Designing a minibinder against ribonuclease III

The starting design is a 70-residue minibinder whose two helices lie against a largely helical surface of ribonuclease III from Methanosarcinaceae. All structures and binding effects here come from prediction, and none from a laboratory test.

Target: MGIDNEIMVKDNIEDIIGYPFKNKRLLEQALTTTAYSNENCCNDQSELQTIGDAVIKLVLTELAMIEKGNTTRHLITVCRINQEDKTGLAKVARDLKIEPFIKLGIGQKKQNHGNSDHVLAETLEAVAGAIYIDGGFDKTKDIMKKWFED

Starting design: DDDDDDDDEVYRALREEAISLLEKVRRAAKSRNRSGNGKYVAMIIDSLSAKVMALLFRLARFFRRRRRRR

Modelled complex:
């Protein structure tokens, strides 16, 4: 039971995201906050976040253009997510339950920053950027489409 | 009607350009051991973000036209 839980936790992050990474270090980097990186001398999520921000915007715009044929309400929803800073992305990250896998700095853990909209949204953007680098645009679009399904 | 076809062609052209820029970013990110690429990658990401915003602006104009026709 305990061994199965540890295996499921690791497998659960790729299963939760819906993408089995070829380069596992990209996923590790995407889950690593700057605070943790400063304390542990490793690469943080920030470059992946910047790439992911651009990828997400394009994917959401494309989904709005081709979904259902009547795009008016769906496109408004997609544009609102893009305009409301990180709140919509944070909700997706929270619903996926990625928080336990985020590597937080010591101060962030004490302040429960892993549950903040800011950290959750930026990490999800970094994960999208990592998927893009590892798997390409079409794969990232397919994965994100599942993230926005209710 | 005819406007919808022209706007779809403009969207497709902008989409293909954005994807091409993204692929330049992806190639640069994969070859990071060349130390000069960081500034180039940042410049491409800025240009791509501008193109995505242009796409969103054009789509917002579609919303206003379509809402009035209903």

On the binder's first helix, Leu22 nestles against target Val55, Tyr132 and Phe137, Arg26 hydrogen-bonds to the backbone of target Tyr132 and Ile133, and Arg15 forms a salt bridge with target Glu62. The second helix runs along the target from Thr50 to Met65 and reaches Leu75. Each mutant carries several binder replacements and is compared with the current lead, initially this design.

Would tyrosine 11 to phenylalanine, isoleucine 19 to leucine, leucine 56 to valine and alanine 60 to isoleucine make this a weaker binder?

Result: Not weaker; predicted stronger, in fact, and this becomes the current lead. The binder shifts, with Leu19 adding target Leu58 to its contacts and Val56 adding target Leu75 and Val78. Phe11 keeps target Met65, while Ile60 only grazes target Leu75. Broader hydrophobic contact may explain the gain.

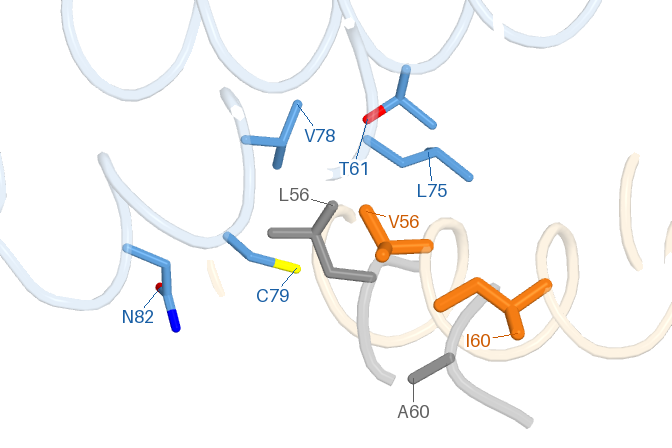
Leucine 56 to valine and alanine 60 to isoleucine near target Thr61, Leu75 and Val78, with old side chains gray, new ones orange and target residues blue. The close-ups each come from a single predicted structure, whose polar contacts are dashed; the text goes by what most predictions agree on, which may be fewer bonds.

After aspartate 5 to glutamate, arginine 26 to methionine and asparagine 33 to glutamate, how well does the design bind?

Result: Probably far less well, by the prediction. Met26 still touches target Tyr132 and Ile133 but cannot donate arginine's hydrogen bonds to their backbone. That loss is the likeliest cause, since positions 5 and 33 make no lasting contact.

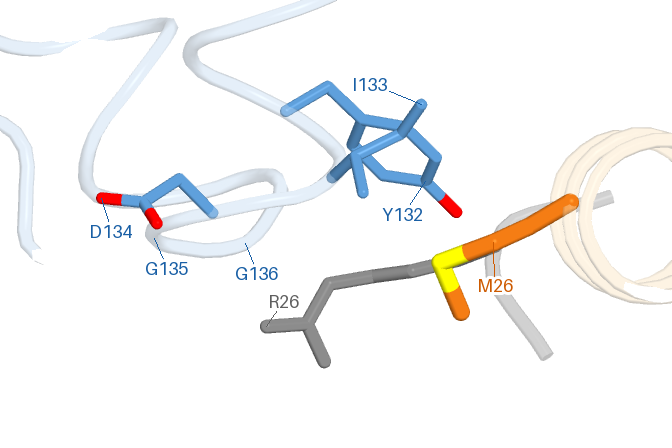
Arginine 26 to methionine beside target Tyr132 through Gly136.

What is the effect of phenylalanine 11 to lysine, arginine 26 to glutamate, methionine 53 to glutamine and valine 56 to alanine?

Result: Negative, and strongly so in the prediction. No reliable placement emerges. Glutamate cannot donate to the backbone carbonyls that arginine likely engages, and the other replacements reduce hydrophobic surface, so several causes are plausible.

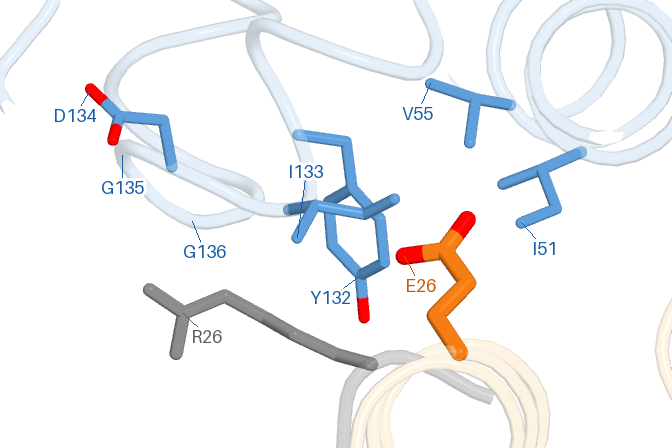
Arginine 26 to glutamate, overlaid on the lead's pose near target Tyr132 and Ile133.

Do asparagine 33 to glutamine, valine 41 to histidine and isoleucine 45 to tyrosine improve binding?

Result: No, predicted binding worsens. His41 loses valine's contact with target Ile51, and Tyr45 keeps target Thr50 but gives up Ile51 and Ala54. Gln33 makes no lasting contact. This patch seems to suit compact aliphatic side chains.

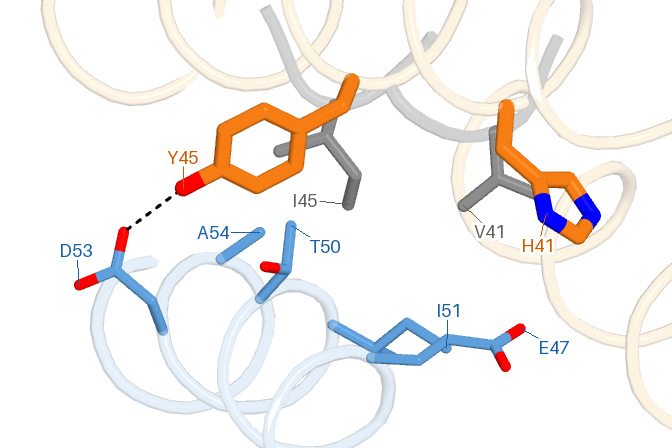
Isoleucine 45 to tyrosine and valine 41 to histidine near target Thr50, Ile51 and Ala54.

True or false: leucine 22 to aspartate, alanine 29 to valine and methionine 53 to arginine would boost affinity.

Result: False; predicted affinity drops sharply, and the binder finds no convincing position. Aspartate would put a charge against target Val55, Tyr132 and Phe137, where shedding water is probably costly.

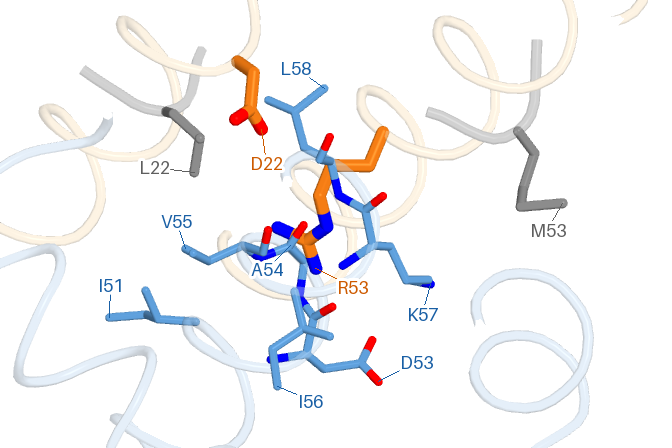
Leucine 22 to aspartate and methionine 53 to arginine, overlaid on the lead's pose near target Val55, Lys57 and Leu58.

Might valine 25 to alanine, arginine 26 to asparagine and leucine 59 to tyrosine weaken the binder?

Result: Yes, it is predicted to be far weaker, with its placement uncertain. Ala25 offers less to target Ile51, Asn26 lacks arginine's reach, and Tyr59 may crowd the place leucine held against target Met65 and Leu75.

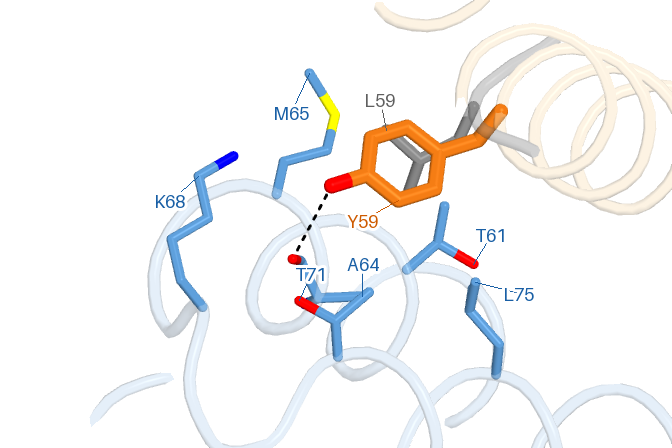
Leucine 59 to tyrosine near target Thr61, Met65 and Leu75.

How well does the design bind after phenylalanine 11 to tyrosine, arginine 15 to phenylalanine and arginine 26 to glutamine?

Result: Probably less well, as modelled. Tyr11 gains a hydrogen bond to the backbone of target Glu62, while Phe15 trades the Glu62 salt bridge for contact with target Leu58 and Phe137. Gln26 preserves the backbone hydrogen bonds but loses target Gly136. The missing positive charges may matter.

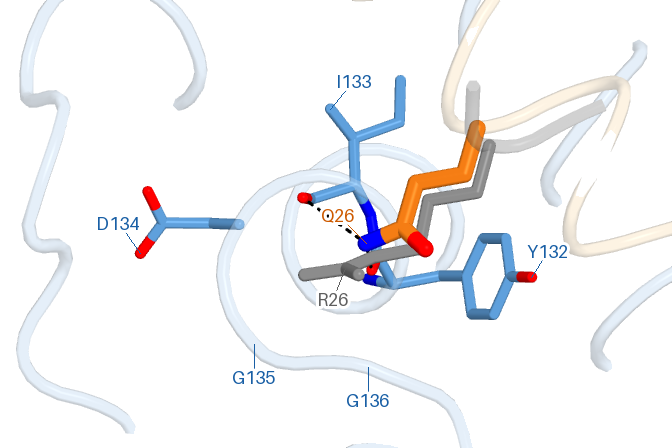
Arginine 26 to glutamine beside target Tyr132, Ile133 and Gly136.

What is the effect of glutamate 23 to glutamine, arginine 32 to glutamine and leucine 59 to glutamine?

Result: Negative, by a large predicted margin. No dependable pose appears. Gln32 cannot keep the salt bridge to target Glu47, and Gln59 brings a polar amide to hydrophobic target Met65 and Leu75, perhaps the greater cost.

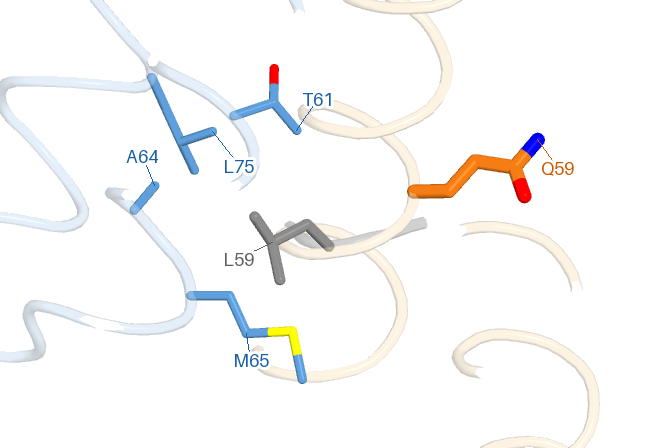
Leucine 59 to glutamine, overlaid on the lead's pose near target Met65 and Leu75.

Is binding improved by arginine 15 to histidine, glutamate 23 to arginine and methionine 53 to valine?

Result: Yes, in the prediction, and this becomes the current lead. His15 hydrogen-bonds to target Glu62 and touches Leu58, without arginine's unfavorable closeness to target Lys141. As the binder shifts, Val53 meets target Ala54 and Lys57 in place of Asn82. Position 23 keeps its backbone hydrogen bond to target Tyr132. The credit cannot be divided.

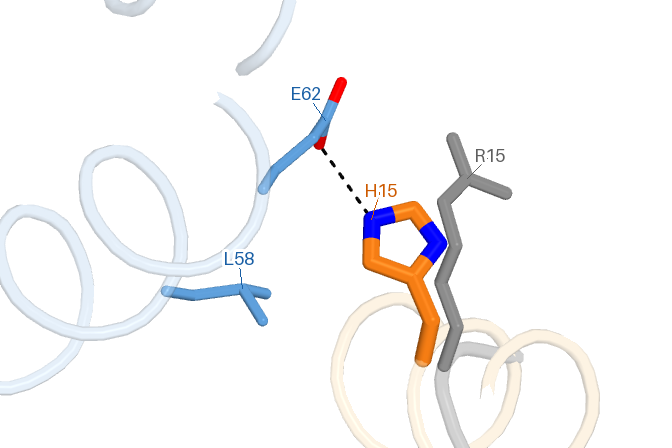
Arginine 15 to histidine beside target Leu58 and Glu62.

True or false: alanine 42 to arginine, methionine 43 to arginine and phenylalanine 62 to valine would raise affinity.

Result: True, predicted affinity goes up, and the mutant takes over as the current lead. Where alanine barely reached, Arg42 rests against target Glu47 and hydrogen-bonds to Ser46, plausibly helped by the opposite charge. Positions 43 and 62 stay off the interface, while binder Phe57 picks up target Asn82.

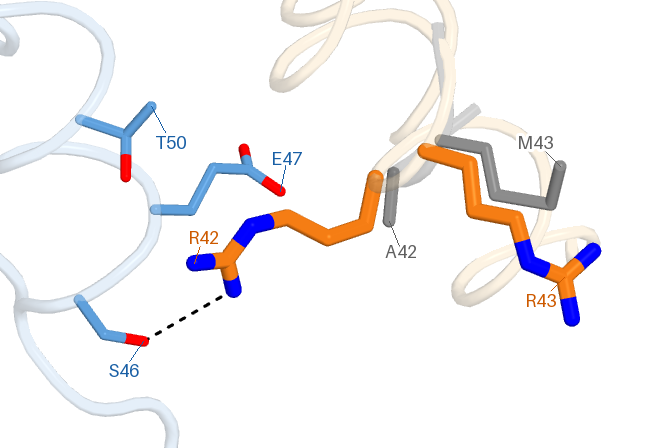
Alanine 42 to arginine and methionine 43 to arginine near target Ser46, Glu47 and Thr50.

Would leucine 19 to isoleucine, arginine 32 to lysine and phenylalanine 63 to arginine give a weaker binder?

Result: Yes, a far weaker one is predicted. Ile19 keeps the same partners, Lys32 loses target Glu47, and Arg63 leaves target Met65 to hydrogen-bond with Thr72. The pose moves, perhaps because position 63 no longer offers a hydrophobic anchor.

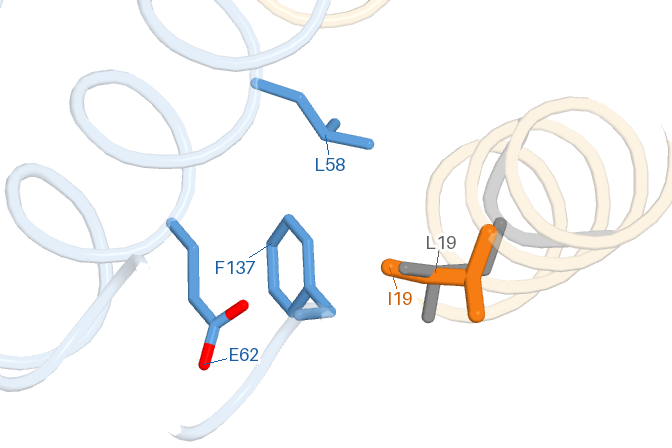
Leucine 19 to isoleucine near target Leu58, Glu62 and Phe137.

After leucine 22 to glutamate, arginine 26 to lysine and arginine 42 to leucine, how does binding compare?

Result: It is expected to be much poorer, and no trustworthy pose is found. Glu22 again puts charge into a hydrophobic patch. Lys26 keeps arginine's charge but lacks its broad hydrogen-bonding group, and Leu42 cannot bond to target Ser46.

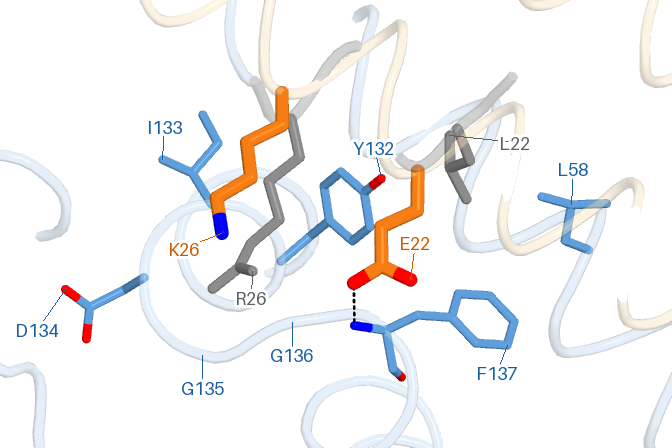
Leucine 22 to glutamate and arginine 26 to lysine near target Tyr132, Ile133 and Phe137.

What do arginine 32 to leucine, isoleucine 44 to glutamate and serine 47 to glutamate do to binding?

Result: Neutral is the prediction, so the current lead stays. Leu32 gives up the salt bridge to target Glu47, and neither new glutamate makes lasting contact. That bridge appears dispensable, suggesting that earlier mutants altered at position 32 suffered mainly from their other replacements.

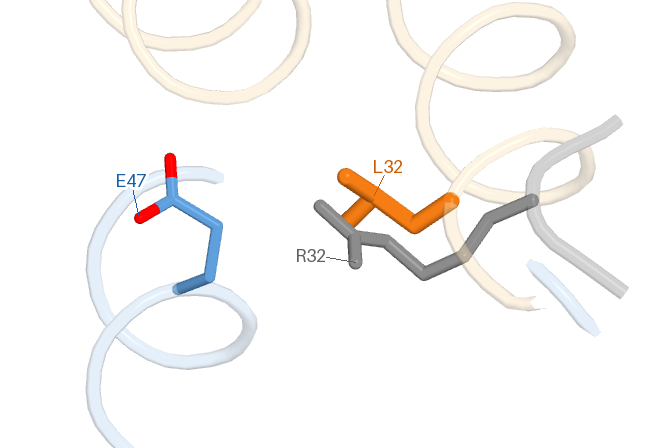
Arginine 32 to leucine near target Glu47.

Do phenylalanine 11 to methionine, isoleucine 60 to phenylalanine and phenylalanine 63 to methionine improve binding?

Result: No, they make predicted binding far worse and leave the pose unresolved. All three original residues touch target Met65. Their replacements are also hydrophobic, so shape probably matters here.

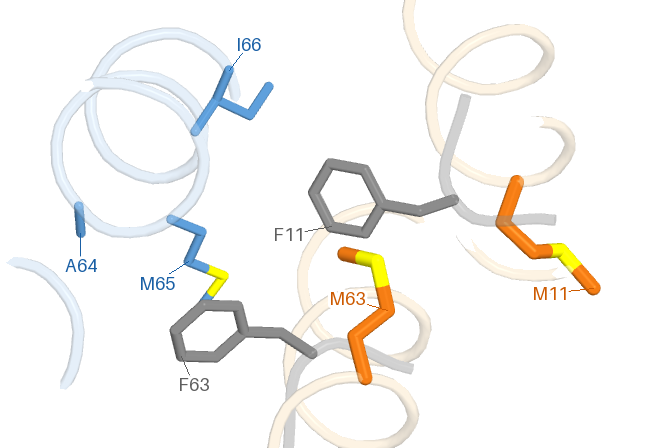
Phenylalanine 11 to methionine and phenylalanine 63 to methionine, overlaid on the lead's pose near target Ala64, Met65 and Ile66.

True or false: arginine 23 to alanine, valine 56 to threonine, phenylalanine 57 to glutamine and phenylalanine 63 to methionine would boost affinity.

Result: False; computed affinity falls steeply. Thr56 loses valine's snug contact with target Lys57 and Leu58, Gln57 lets go of target Asn82, and Met63 moves from target Met65 to Leu75 and Cys79. Ala23 retains the backbone hydrogen bond. A more polar second helix may grip less well.

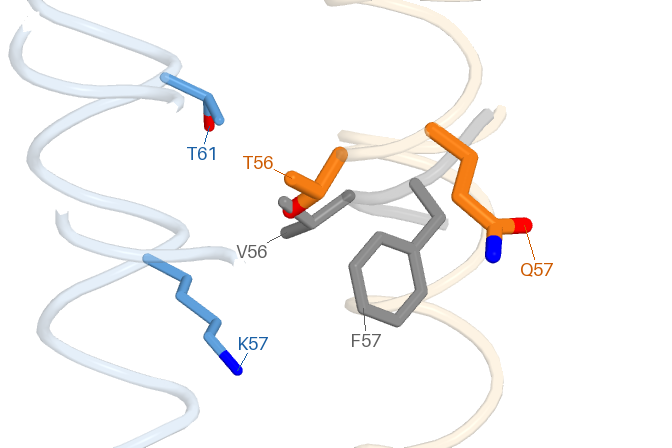
Valine 56 to threonine and phenylalanine 57 to glutamine near target Lys57 and Thr61, with the old binder overlaid on the new pose.

Might alanine 18 to valine, leucine 59 to isoleucine and isoleucine 60 to tyrosine weaken the binder?

Result: Yes, greatly, according to the prediction. Val18 keeps target Leu58 and Ile59 adds target Met65, but Tyr60 loses Met65 and only brushes target Asn82. The binder shifts and its Leu22 leaves target Phe137. An aromatic ring may be too bulky at position 60.

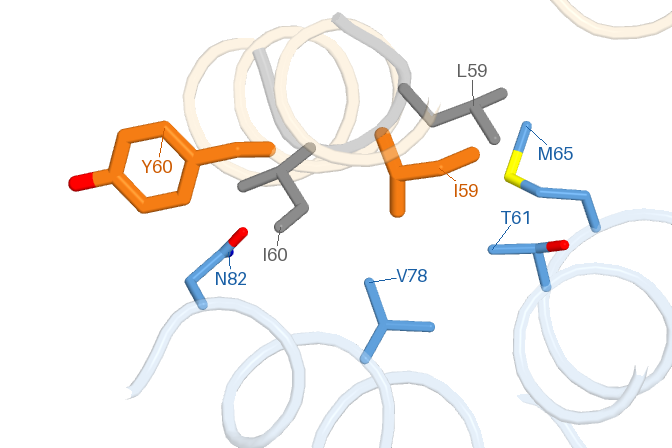
Leucine 59 to isoleucine and isoleucine 60 to tyrosine near target Thr61, Met65 and Asn82, with the old binder overlaid on the new pose.

How well does the design bind after leucine 22 to threonine, aspartate 46 to glutamate, isoleucine 60 to valine and phenylalanine 63 to valine?

Result: Probably far less well, as computed. Thr22 adds a hydrogen bond to target Tyr132 but loses Val55 and Phe137. Both valines exchange target Met65 for Leu75, and Glu46 makes no lasting contact. The smaller side chains seem to underfill the interface.

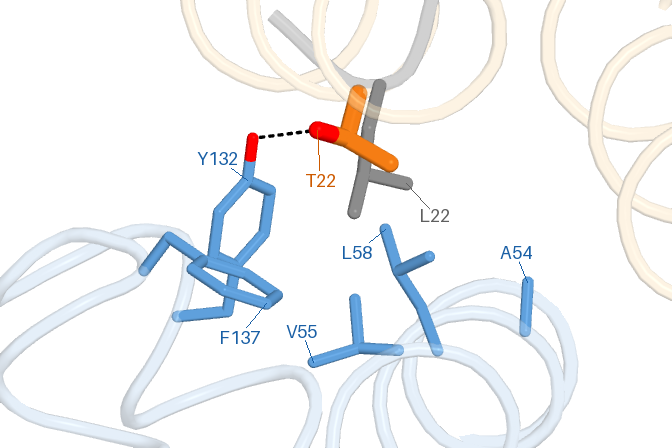
Leucine 22 to threonine near target Val55, Tyr132 and Phe137.

What, is the effect of histidine 15 to glutamine, serine 49 to glutamate, isoleucine 60 to alanine and phenylalanine 63 to isoleucine?

Result: Negative, and heavily so in the prediction. The binder has no settled placement. Ala60 removes hydrophobic bulk near target Met65, and Glu49 introduces charge close to target Ile51 and Ala54. Either could be responsible, as could the other two.

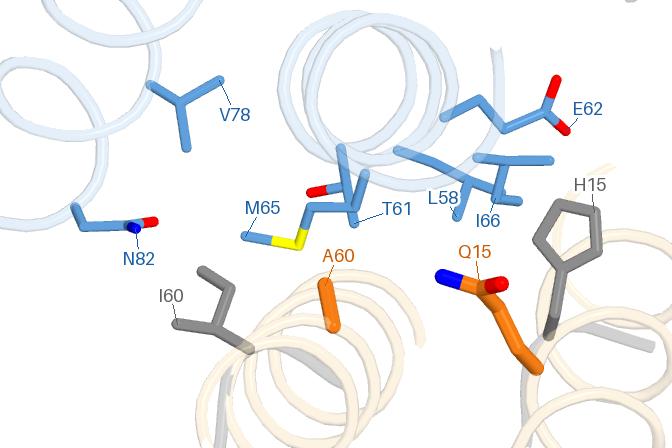
Histidine 15 to glutamine and isoleucine 60 to alanine, overlaid on the lead's pose near target Glu62, Met65 and Asn82.

Do aspartate 46 to arginine, serine 47 to glutamate and phenylalanine 63 to isoleucine improve binding?

Result: Yes, predicted binding improves, making this the current lead. Ile63 keeps target Met65 and adds Thr61 and Leu75, while binder Ile60 gains target Leu75 and Val78. Arg46 only skims target Thr50, binder Glu47 stays clear, and Arg42 loses its bond to target Ser46. Closer hydrophobic fit is a plausible cause, so Ile63 was probably not the previous mutant's problem.

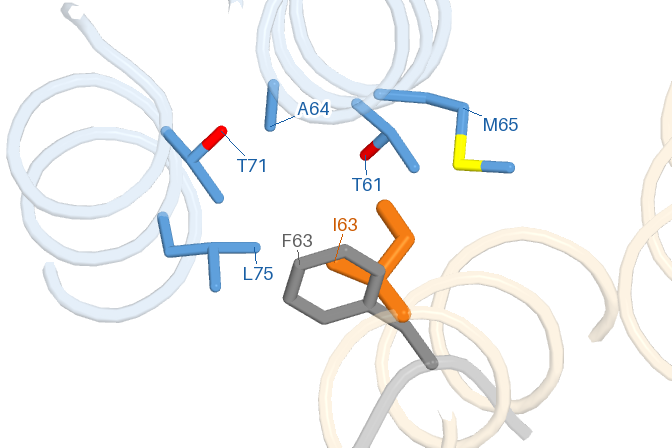
Phenylalanine 63 to isoleucine near target Thr61, Met65 and Leu75.

This last mutant is the best overall, and is predicted to bind far better than the start, through a confidently modelled interface.

Final design: DDDDDDDDEVFRALHEEALSLLRKVRRAAKSRNRSGNGKYVRRIIRELSAKVVALVFRLIRVIRRRRRRR

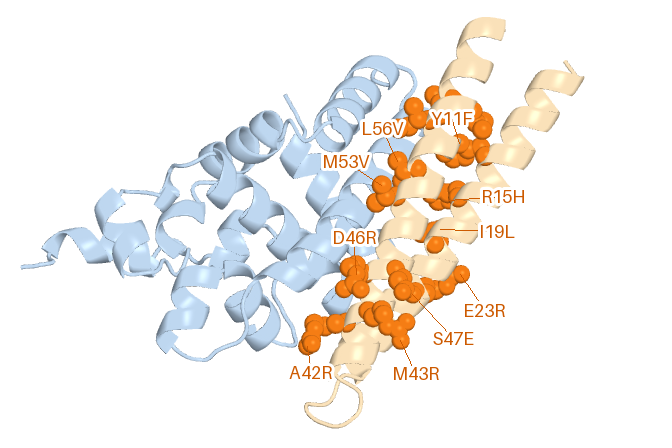
The final complex, with the target pale blue, the binder pale orange and side chains that differ from the start as orange spheres.

On the binder's first helix, the predictions favor leucines at 19 and 22 to cover target Val55, Leu58 and Phe137, and arginine at 26 to engage the backbone of target Tyr132 and Ile133. Phe11 suits target Met65, and His15 suits target Glu62. On the second helix they favor aliphatic residues: Ile45 against target Ile51, valines at 53 and 56 around target Lys57, and Leu59, Ile60 and Ile63 across target Thr61, Met65, Leu75 and Val78. The salt bridge from Arg32 seems optional.

The predictions disfavor charged or polar residues at 22, losing Arg26, polar residues at 56 and 59, aromatic rings at 45, 59 and 60, and shrinking Ile60. Because replacements always came in groups, these preferences are inferences from the pattern across mutants.